# Editing a nanobody against a CARD domain-containing protein

The target was a CARD domain-containing protein from Euteleosteomorpha.

Target sequence, possibly a single domain of the protein: VAERRLFSVRKEFIERVSNSVLKDLLDVLLENRVINSGEMESIQALPRADKARELIDSVRRKGNRACRILIHSFSKVDPFLCSSLLK

Starting nanobody, numbered sequentially rather than by an antibody scheme: QVQLVESGGGLVRPGGSLRLSCAASGSLFSVILVGWYRQAPGKQRELVARIIGKSSRNYADSVKGRFTISRDNAKNAVYLQMNSLKPEDTAVYYCNAELYQGEIVEYWGQGTQVTVSS

This is the structural model for those sequences.
């Protein structure tokens, strides 16, 4: 269920999420061991849109726990955009 | 189960400083965020400061430059250093944590009163 919610908003997430929001989300994902240090470095090296794309696609590949953490963290970091995308 | 207990509140004159502490009973694993909220009489509870994940920090505009949030993982504690206090900082301050424990679980402390008055 959580993966499908993220898939439905994938395009707009990539287009609209800011670098600062991406940084905050990556910090949460690292703290919760959704991603490791190598993945963090790889994603942070990308331009904004590619960073957003790899972040959301990596989370979608890692299962329900990863997806739920991302959705919740997104709702706290950027509640306006999150509520706009994830009704 | 996690319990959060705030301390360090009190009465202070304008321009003074206080340091709030939030002690957690139990382990803070898989932390999504920890932070401080406040609620003044007749107002909605508002975010003061939070740490997101490992290092990202957010502050309300009204406290930027005056308040500093920090976390001590060894002590299972979160702190709020409040400098240059103003009467409008008067509120009950609440410690908050959100963890993943099979589901997202939110914990709140009971609050500590901060009063800034002559």
């Amino acid at each position: 269920v959580a993966e499908r919610r993220l898939f439905s908003v994938r395009k707009e997430f990539i287009e609209r999420v800011s670098n600062s929001v991406l940084k905050d989300l990556l910090d949460v994902l690292l703290e919760n061991r959704v991603i490791n240090s190598g993945e963090m470095e790889s994603i942070q090296a990308l331009p904004r849109a590619d960073k957003a794309r790899e972040l959301i696609d990596s989370v979608r590949r890692k299962g329900n726990r990863a997806c739920r953490i991302l959705i919740h963290s997104f709702s706290k970091v950027d509640p306006f955009l999150c509520s706009s995308l994830l009704k | 189960q996690v319990q959060l207990v705030e301390s360090g509140g009190g009465l202070v004159r304008p321009g003074g400083s206080l340091r709030l502490s939030c002690a957690a009973s139990g382990s803070l694993f898989s932390v999504i965020l920890v932070g401080w909220y406040r609620q003044a009489p007749g107002k909605q509870r508002e975010l003061v400061a939070r740490i997101i994940g490992k290092s990202s920090r957010n502050y309300a505009d009204s406290v930027k430059g005056r308040f500093t949030i920090s976390r001590d993982n060894a002590k299972n504690a979160v702190y709020l250093q409040m400098n240059s206090l103003k009467p409008e900082d008067t509120a009950v301050y609440y410690c908050n944590a959100e963890l993943y424990q099979g589901e997202i679980v939110e914990y709140w402390g009971q609050g500590t009163q901060v009063t800034v008055s002559s």

All structures and binding effects described here were computed, not measured.

## Candidate 1: S30D and S55D

Two nanobody serines became aspartates, S30D in CDR1 and S55D in CDR2, and predicted binding was essentially unchanged. S30 had rested against target N32, whereas D30 formed a salt bridge with target R33. S55 had hydrogen-bonded to target D27, but D55 hardly met that residue, as might be expected of two negative side chains.

Nanobody K54 also gained a backbone-to-backbone hydrogen bond with target D27. Gains and losses may have cancelled, and the starting nanobody remained the parent sequence.

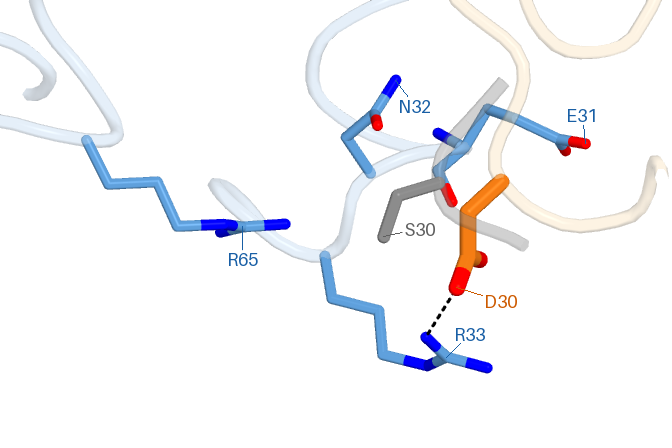
S30D near target E31, N32, R33 and R65, with the old side chain in gray, the new one in orange and target residues in blue. Only one of the repeated predictions is pictured each time, with dashes for its possible hydrogen bonds; the description keeps to bonds found in a majority of the models.

## Candidate 2: I52L

The single CDR2 edit I52L made predicted binding stronger. Isoleucine had packed against target V28 and V77, while leucine kept V77 and reached target D24 in place of V28. Nearby, nanobody K54 gained a backbone-to-backbone hydrogen bond with target D27 and contact with target L30.

Leucine is the same size as isoleucine but branches farther from the backbone, which may have let the loop settle better against the target's helices. I52L entered the parent sequence.

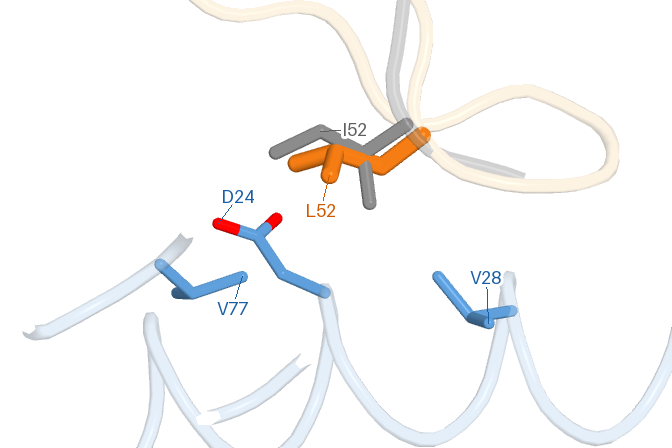
I52L beside target D24, V28 and V77.

## Candidate 3: V34T, K54S and E98D

With V34T in CDR1, K54S in CDR2 and E98D in CDR3, predicted binding was stronger. Position 34 made no consistent target contact in either form. S54 gave up the lysine's contacts and only brushed target D27 and E31.

The shorter D98 kept the hydrogen bond to target H72 and packed against it, but lost the salt bridge to target K76. That lysine instead paired with nanobody E106 and gained packing from nanobody R50, while nanobody I32 reached target I69. This rearrangement may explain the gain, though no edit was tested alone. All three were carried forward.

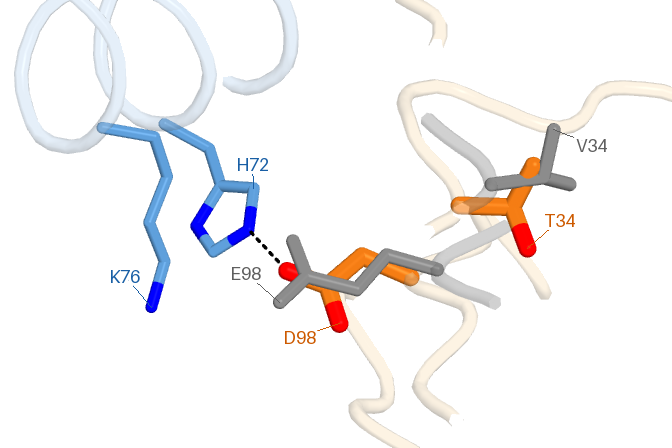
E98D and V34T, shown with target H72 and K76.

## Candidate 4: G53E, S55A and Y100I

Combining G53E and S55A in CDR2 with Y100I in CDR3 left predicted binding far weaker. In the parent sequence, G53 lay at the edge of contact with target D27, V28 and E31, S55 hydrogen-bonded to target D27, and Y100 lay against target R65 and I69.

The candidate could not be placed reliably on the target, so its contacts were unknown. A glutamate near two acids, a missing hydroxyl and a lost aromatic ring were all plausible liabilities. None of the edits was kept.

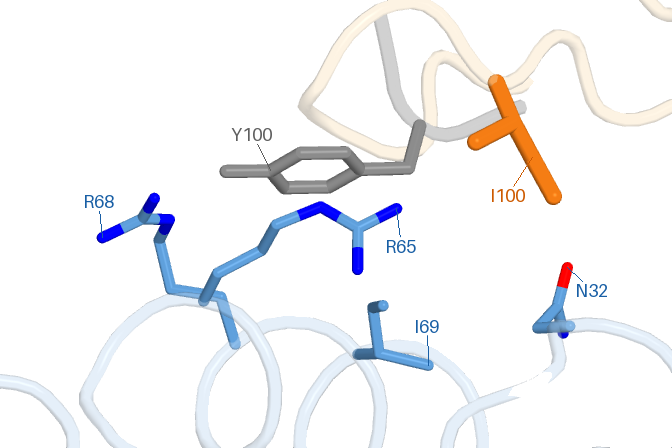
Y100I with target N32, R65, R68 and I69.

## Candidate 5: G53S and Y100K

Predicted binding was much weaker after G53S and Y100K. S53 made contact with target E31. K100 hydrogen-bonded to target N32, but surrendered the tyrosine's packing and put a positive charge close to target R65.

Nanobody D98 and I104 each gained a contact, yet CDR1 loosened: V31 lost its backbone hydrogen bond to target N32, and I32 left target I69 and H72. Repulsion and these losses probably contributed, although the two edits could not be separated. Both were discarded.

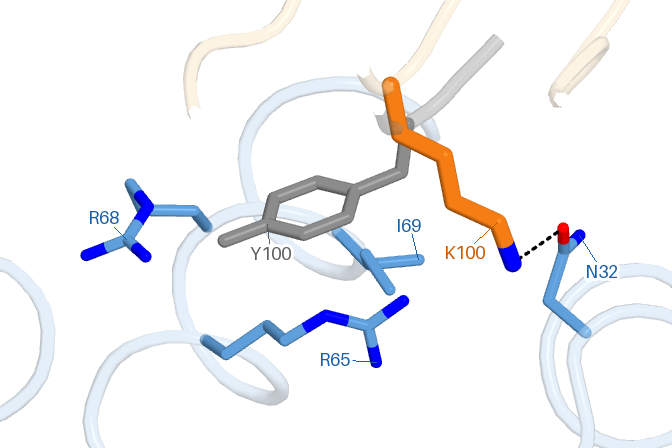
Y100K among target N32, R65, R68 and I69.

## Candidate 6: R50V, G53R and N58Y

Three CDR2 edits, R50V, G53R and N58Y, sharply weakened predicted binding. R50 had packed against target K76 and hydrogen-bonded to its backbone, and N58 had hydrogen-bonded to target D24.

No trustworthy arrangement of the complex emerged. Valine cannot supply arginine's side-chain hydrogen bond, and arginine may not have fitted where glycine had been, but these explanations remained guesses. The parent sequence stood.

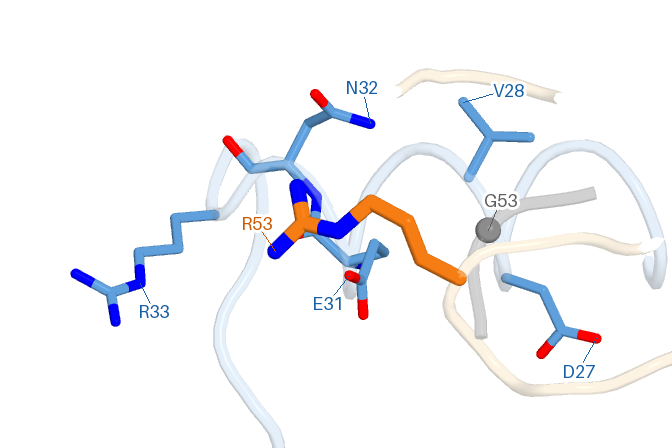
G53R laid onto the earlier design's pose, with target D27, V28, E31, N32 and R33.

## Candidate 7: S30G and S55R

Pairing S30G with S55R gave stronger predicted binding. Position 30 stayed peripheral, with glycine only grazing target N32. At position 55, serine's hydrogen bond to target D27 became a salt bridge from arginine. Nanobody D98 also gained a salt bridge with target K76.

A positive side chain facing target D27 was the likeliest explanation, and it fitted the aspartate's failure to engage there in candidate 1. S30G could have contributed too, and both edits joined the parent sequence.

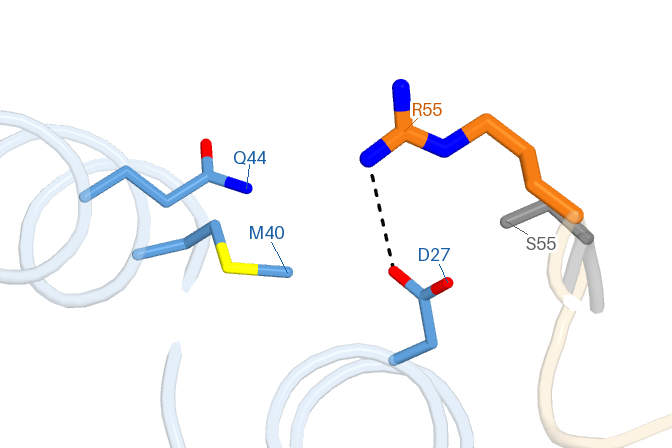
S55R with target D27, M40 and Q44.

## Candidate 8: G30A, R50Y and S56H

This candidate carried G30A, R50Y and S56H, and its predicted binding was far weaker. A30 remained marginal, and Y50 retained both kinds of contact with target K76. The small S56 of CDR2 had hydrogen-bonded to target K23, D24 and D27, but histidine kept only D24 of those partners and added contact with target V77.

Nanobody L52 packed more widely, but the R55 salt bridge and the hydrogen bonds from V31 and N58 disappeared. The added rings may have displaced this polar network. The edits were dropped.

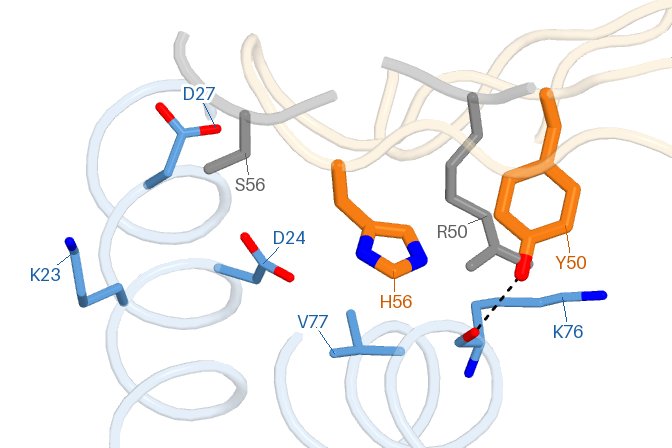
S56H and R50Y with target K23, D24, D27, K76 and V77.

## Candidate 9: L52F and S56T

Much weaker predicted binding followed L52F and S56T. In the parent sequence, L52 by now contacted only target V28, and phenylalanine added target K76 and V77. T56 preserved hydrogen bonds to target D24 and D27 but lost the one to K23.

Despite new hydrogen bonds from the loop to target D27, nanobody R55 lost its salt bridge, N58 its hydrogen bond and R50 its packing. Extra bulk seemed to disturb a closely fitted CDR2, and neither edit was retained.

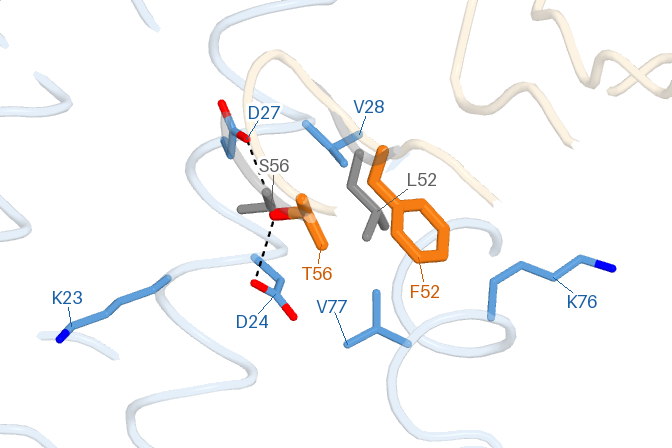
S56T and L52F with target K23, D24, D27, V28, K76 and V77.

## Candidate 10: G30N, V31S and S56T

Together, G30N, V31S and S56T made predicted binding weaker. N30 only skimmed the target, and S31 lacked valine's backbone hydrogen bond to target N32. T56 still hydrogen-bonded to target D27, but no longer to K23 or D24.

The salt bridges from nanobody R55 and D98 and the hydrogen bond from N58 also went. Both candidates with T56 lost the same R55 and N58 contacts, hinting that even one added methyl group was awkward here. The parent sequence was unchanged.

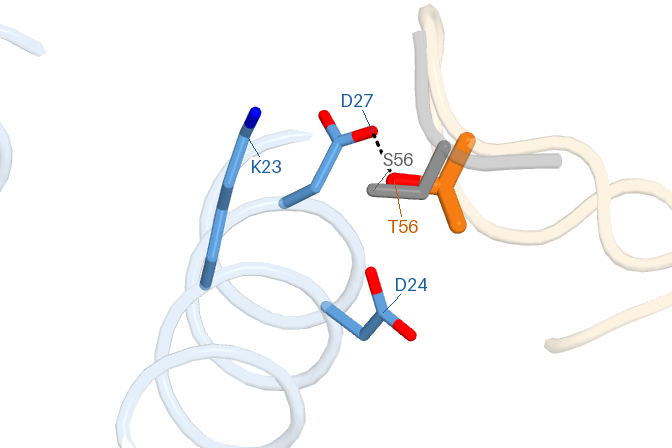
S56T beside target K23, D24 and D27.

## Candidate 11: V31T and R50Y

Predicted binding became far weaker with V31T and R50Y. T31 maintained the backbone hydrogen bond to target N32. Y50 still bonded to the backbone of target K76 but stopped packing against it.

Farther along CDR2, L52 gained contact with target D24 and V77, while S56 lost part of its hold on target D27 and N58 let go of target D24. The losses clustered in that loop, casting suspicion on R50Y without isolating it. Both edits were set aside.

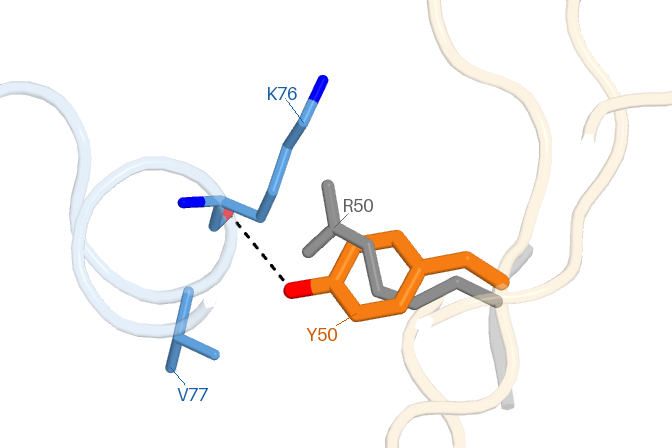
R50Y beside target K76 and V77.

## Candidate 12: I104Y

On its own, the CDR3 edit I104Y produced much weaker predicted binding. Isoleucine had packed against target H72. Tyrosine did too, while also touching target R68 and hydrogen-bonding to the backbone of target R68 and I69. Nanobody I32 and L52 gained packing as well.

However, nanobody R50 lost its packing against target K76, as did E106 against target H72. The ring may have crowded its neighbours, but the contacts did not readily explain so large a decline. I104 stayed.

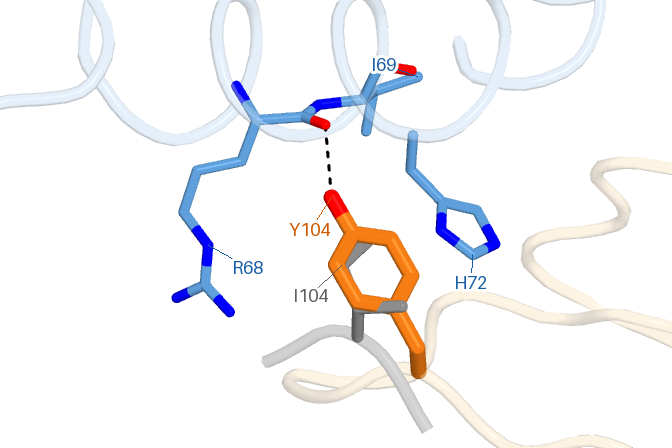
I104Y with target R68, I69 and H72.

## Candidate 13: N58F and Y100F

Introducing two phenylalanines, N58F and Y100F, weakened predicted binding greatly. F100 preserved the packing against target R65 and I69 and added R68. F58 lost the hydrogen bond to target D24 and found no lasting replacement.

Nanobody S56 also lost its contacts with target D27, although S54 picked up hydrogen bonds to that residue. The disrupted polar contacts of CDR2 looked a likelier cause than the missing tyrosine hydroxyl, but neither edit was tested separately. Neither was kept.

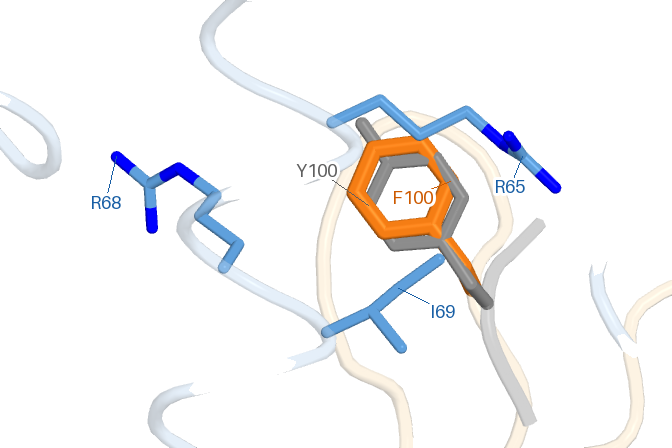
Y100F with target R65, R68 and I69.

## Candidate 14: R50Y

With R50Y as the only edit, predicted binding was far weaker. Tyrosine held the hydrogen bond to the backbone of target K76 but lost arginine's packing. Nanobody L52 and S54 gained contacts, while S56 lost a hydrogen bond and packing with target D27, and N58 lost its bond to target D24.

R50Y was therefore sufficient for a large predicted loss. All three candidates containing it lost the N58 bond and some S56 contacts, suggesting that the rigid ring shifted how CDR2 sat. The parent sequence kept R50.

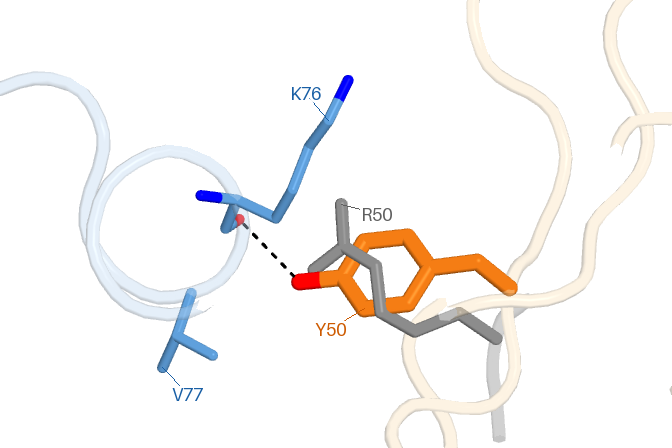
R50Y with target K76 and V77.

## Candidate 15: V31Y, S54G and E106W

The edits V31Y, S54G and E106W, one in each CDR, led to much weaker predicted binding. Y31 kept the backbone hydrogen bond to target N32, and position 54 remained at the fringe of the interface.

W106 still lay against target H72 but could not replace glutamate's salt bridge with target K76. That lysine also lost its salt bridge to nanobody D98 and its packing with R50. Stripping it of both acidic partners plausibly outweighed new packing by nanobody I32 and L52. None of the edits was adopted.

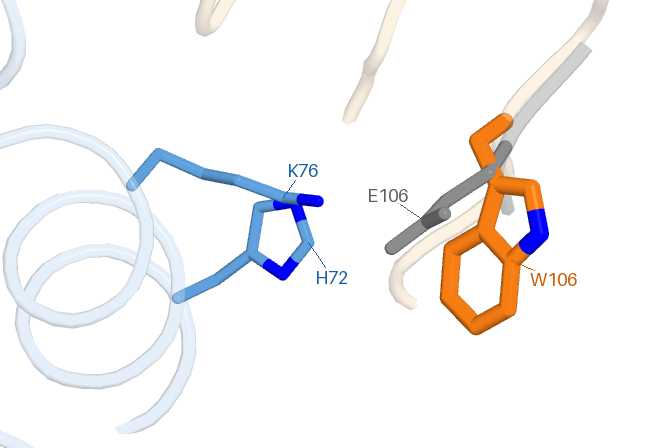
E106W beside target H72 and K76.

## Candidate 16: G30K and R50A

After G30K and R50A, predicted binding was far weaker. The modelled complex was too uncertain to yield contacts. G30 had scarcely touched the target, whereas R50 had held target K76 in a way that alanine is too short to reproduce. Losing the arginine was the more likely cause, though G30K could not be excluded. Both edits were rejected.

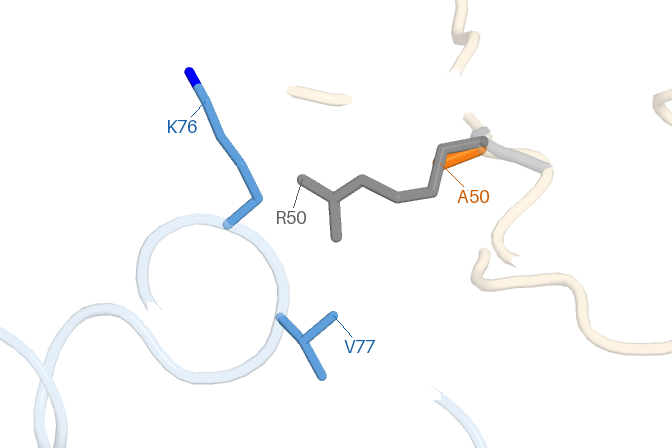
R50A laid onto the earlier design's pose, with target K76 and V77.

## The final design and what the predictions favored

Candidate 7 was the best design overall, carrying S30G, V34T, I52L, K54S, S55R and E98D. Its predicted binding was far stronger than that of the starting nanobody, and its interface was modelled with confidence.

Final sequence: QVQLVESGGGLVRPGGSLRLSCAASGSLFGVILTGWYRQAPGKQRELVARILGSRSRNYADSVKGRFTISRDNAKNAVYLQMNSLKPEDTAVYYCNADLYQGEIVEYWGQGTQVTVSS

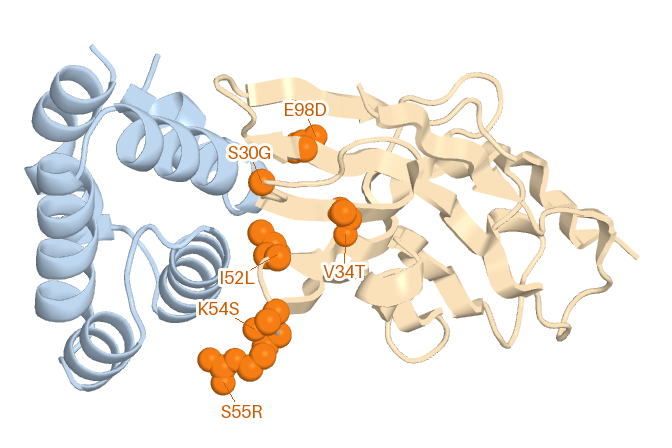
The whole final complex, with the target in pale blue, the nanobody in pale orange and side chains that differ from the start as orange spheres.

Around target K23, D24 and D27, the predictions favored a polar CDR2: a positive R55 opposite D27, a small S56 hydrogen-bonding to all three, and the amide of N58 reaching D24. Around target H72 and K76, they favored acidic side chains at nanobody positions 98 and 106, with the long, flexible R50 bonding to the lysine's backbone.

The preferred packing came from medium-sized aliphatic side chains, with nanobody L52 against target V28, I32 and I104 against target H72, and L33 against target K76. The nanobody's aromatic Y100 covered target R65 and I69, and its V31 backbone held target N32.

The clearest things to avoid were tyrosines at nanobody positions 50 and 104, each of which alone greatly weakened predicted binding. Combined edits also argued, less directly, against shortening R50, enlarging G53 or S56, replacing N58 or E106 with aromatics, or placing a positive charge near target R65. Overall, the predictions favored preserving the polar contacts at target D24, D27 and K76 over adding bulk to touch more of the surface.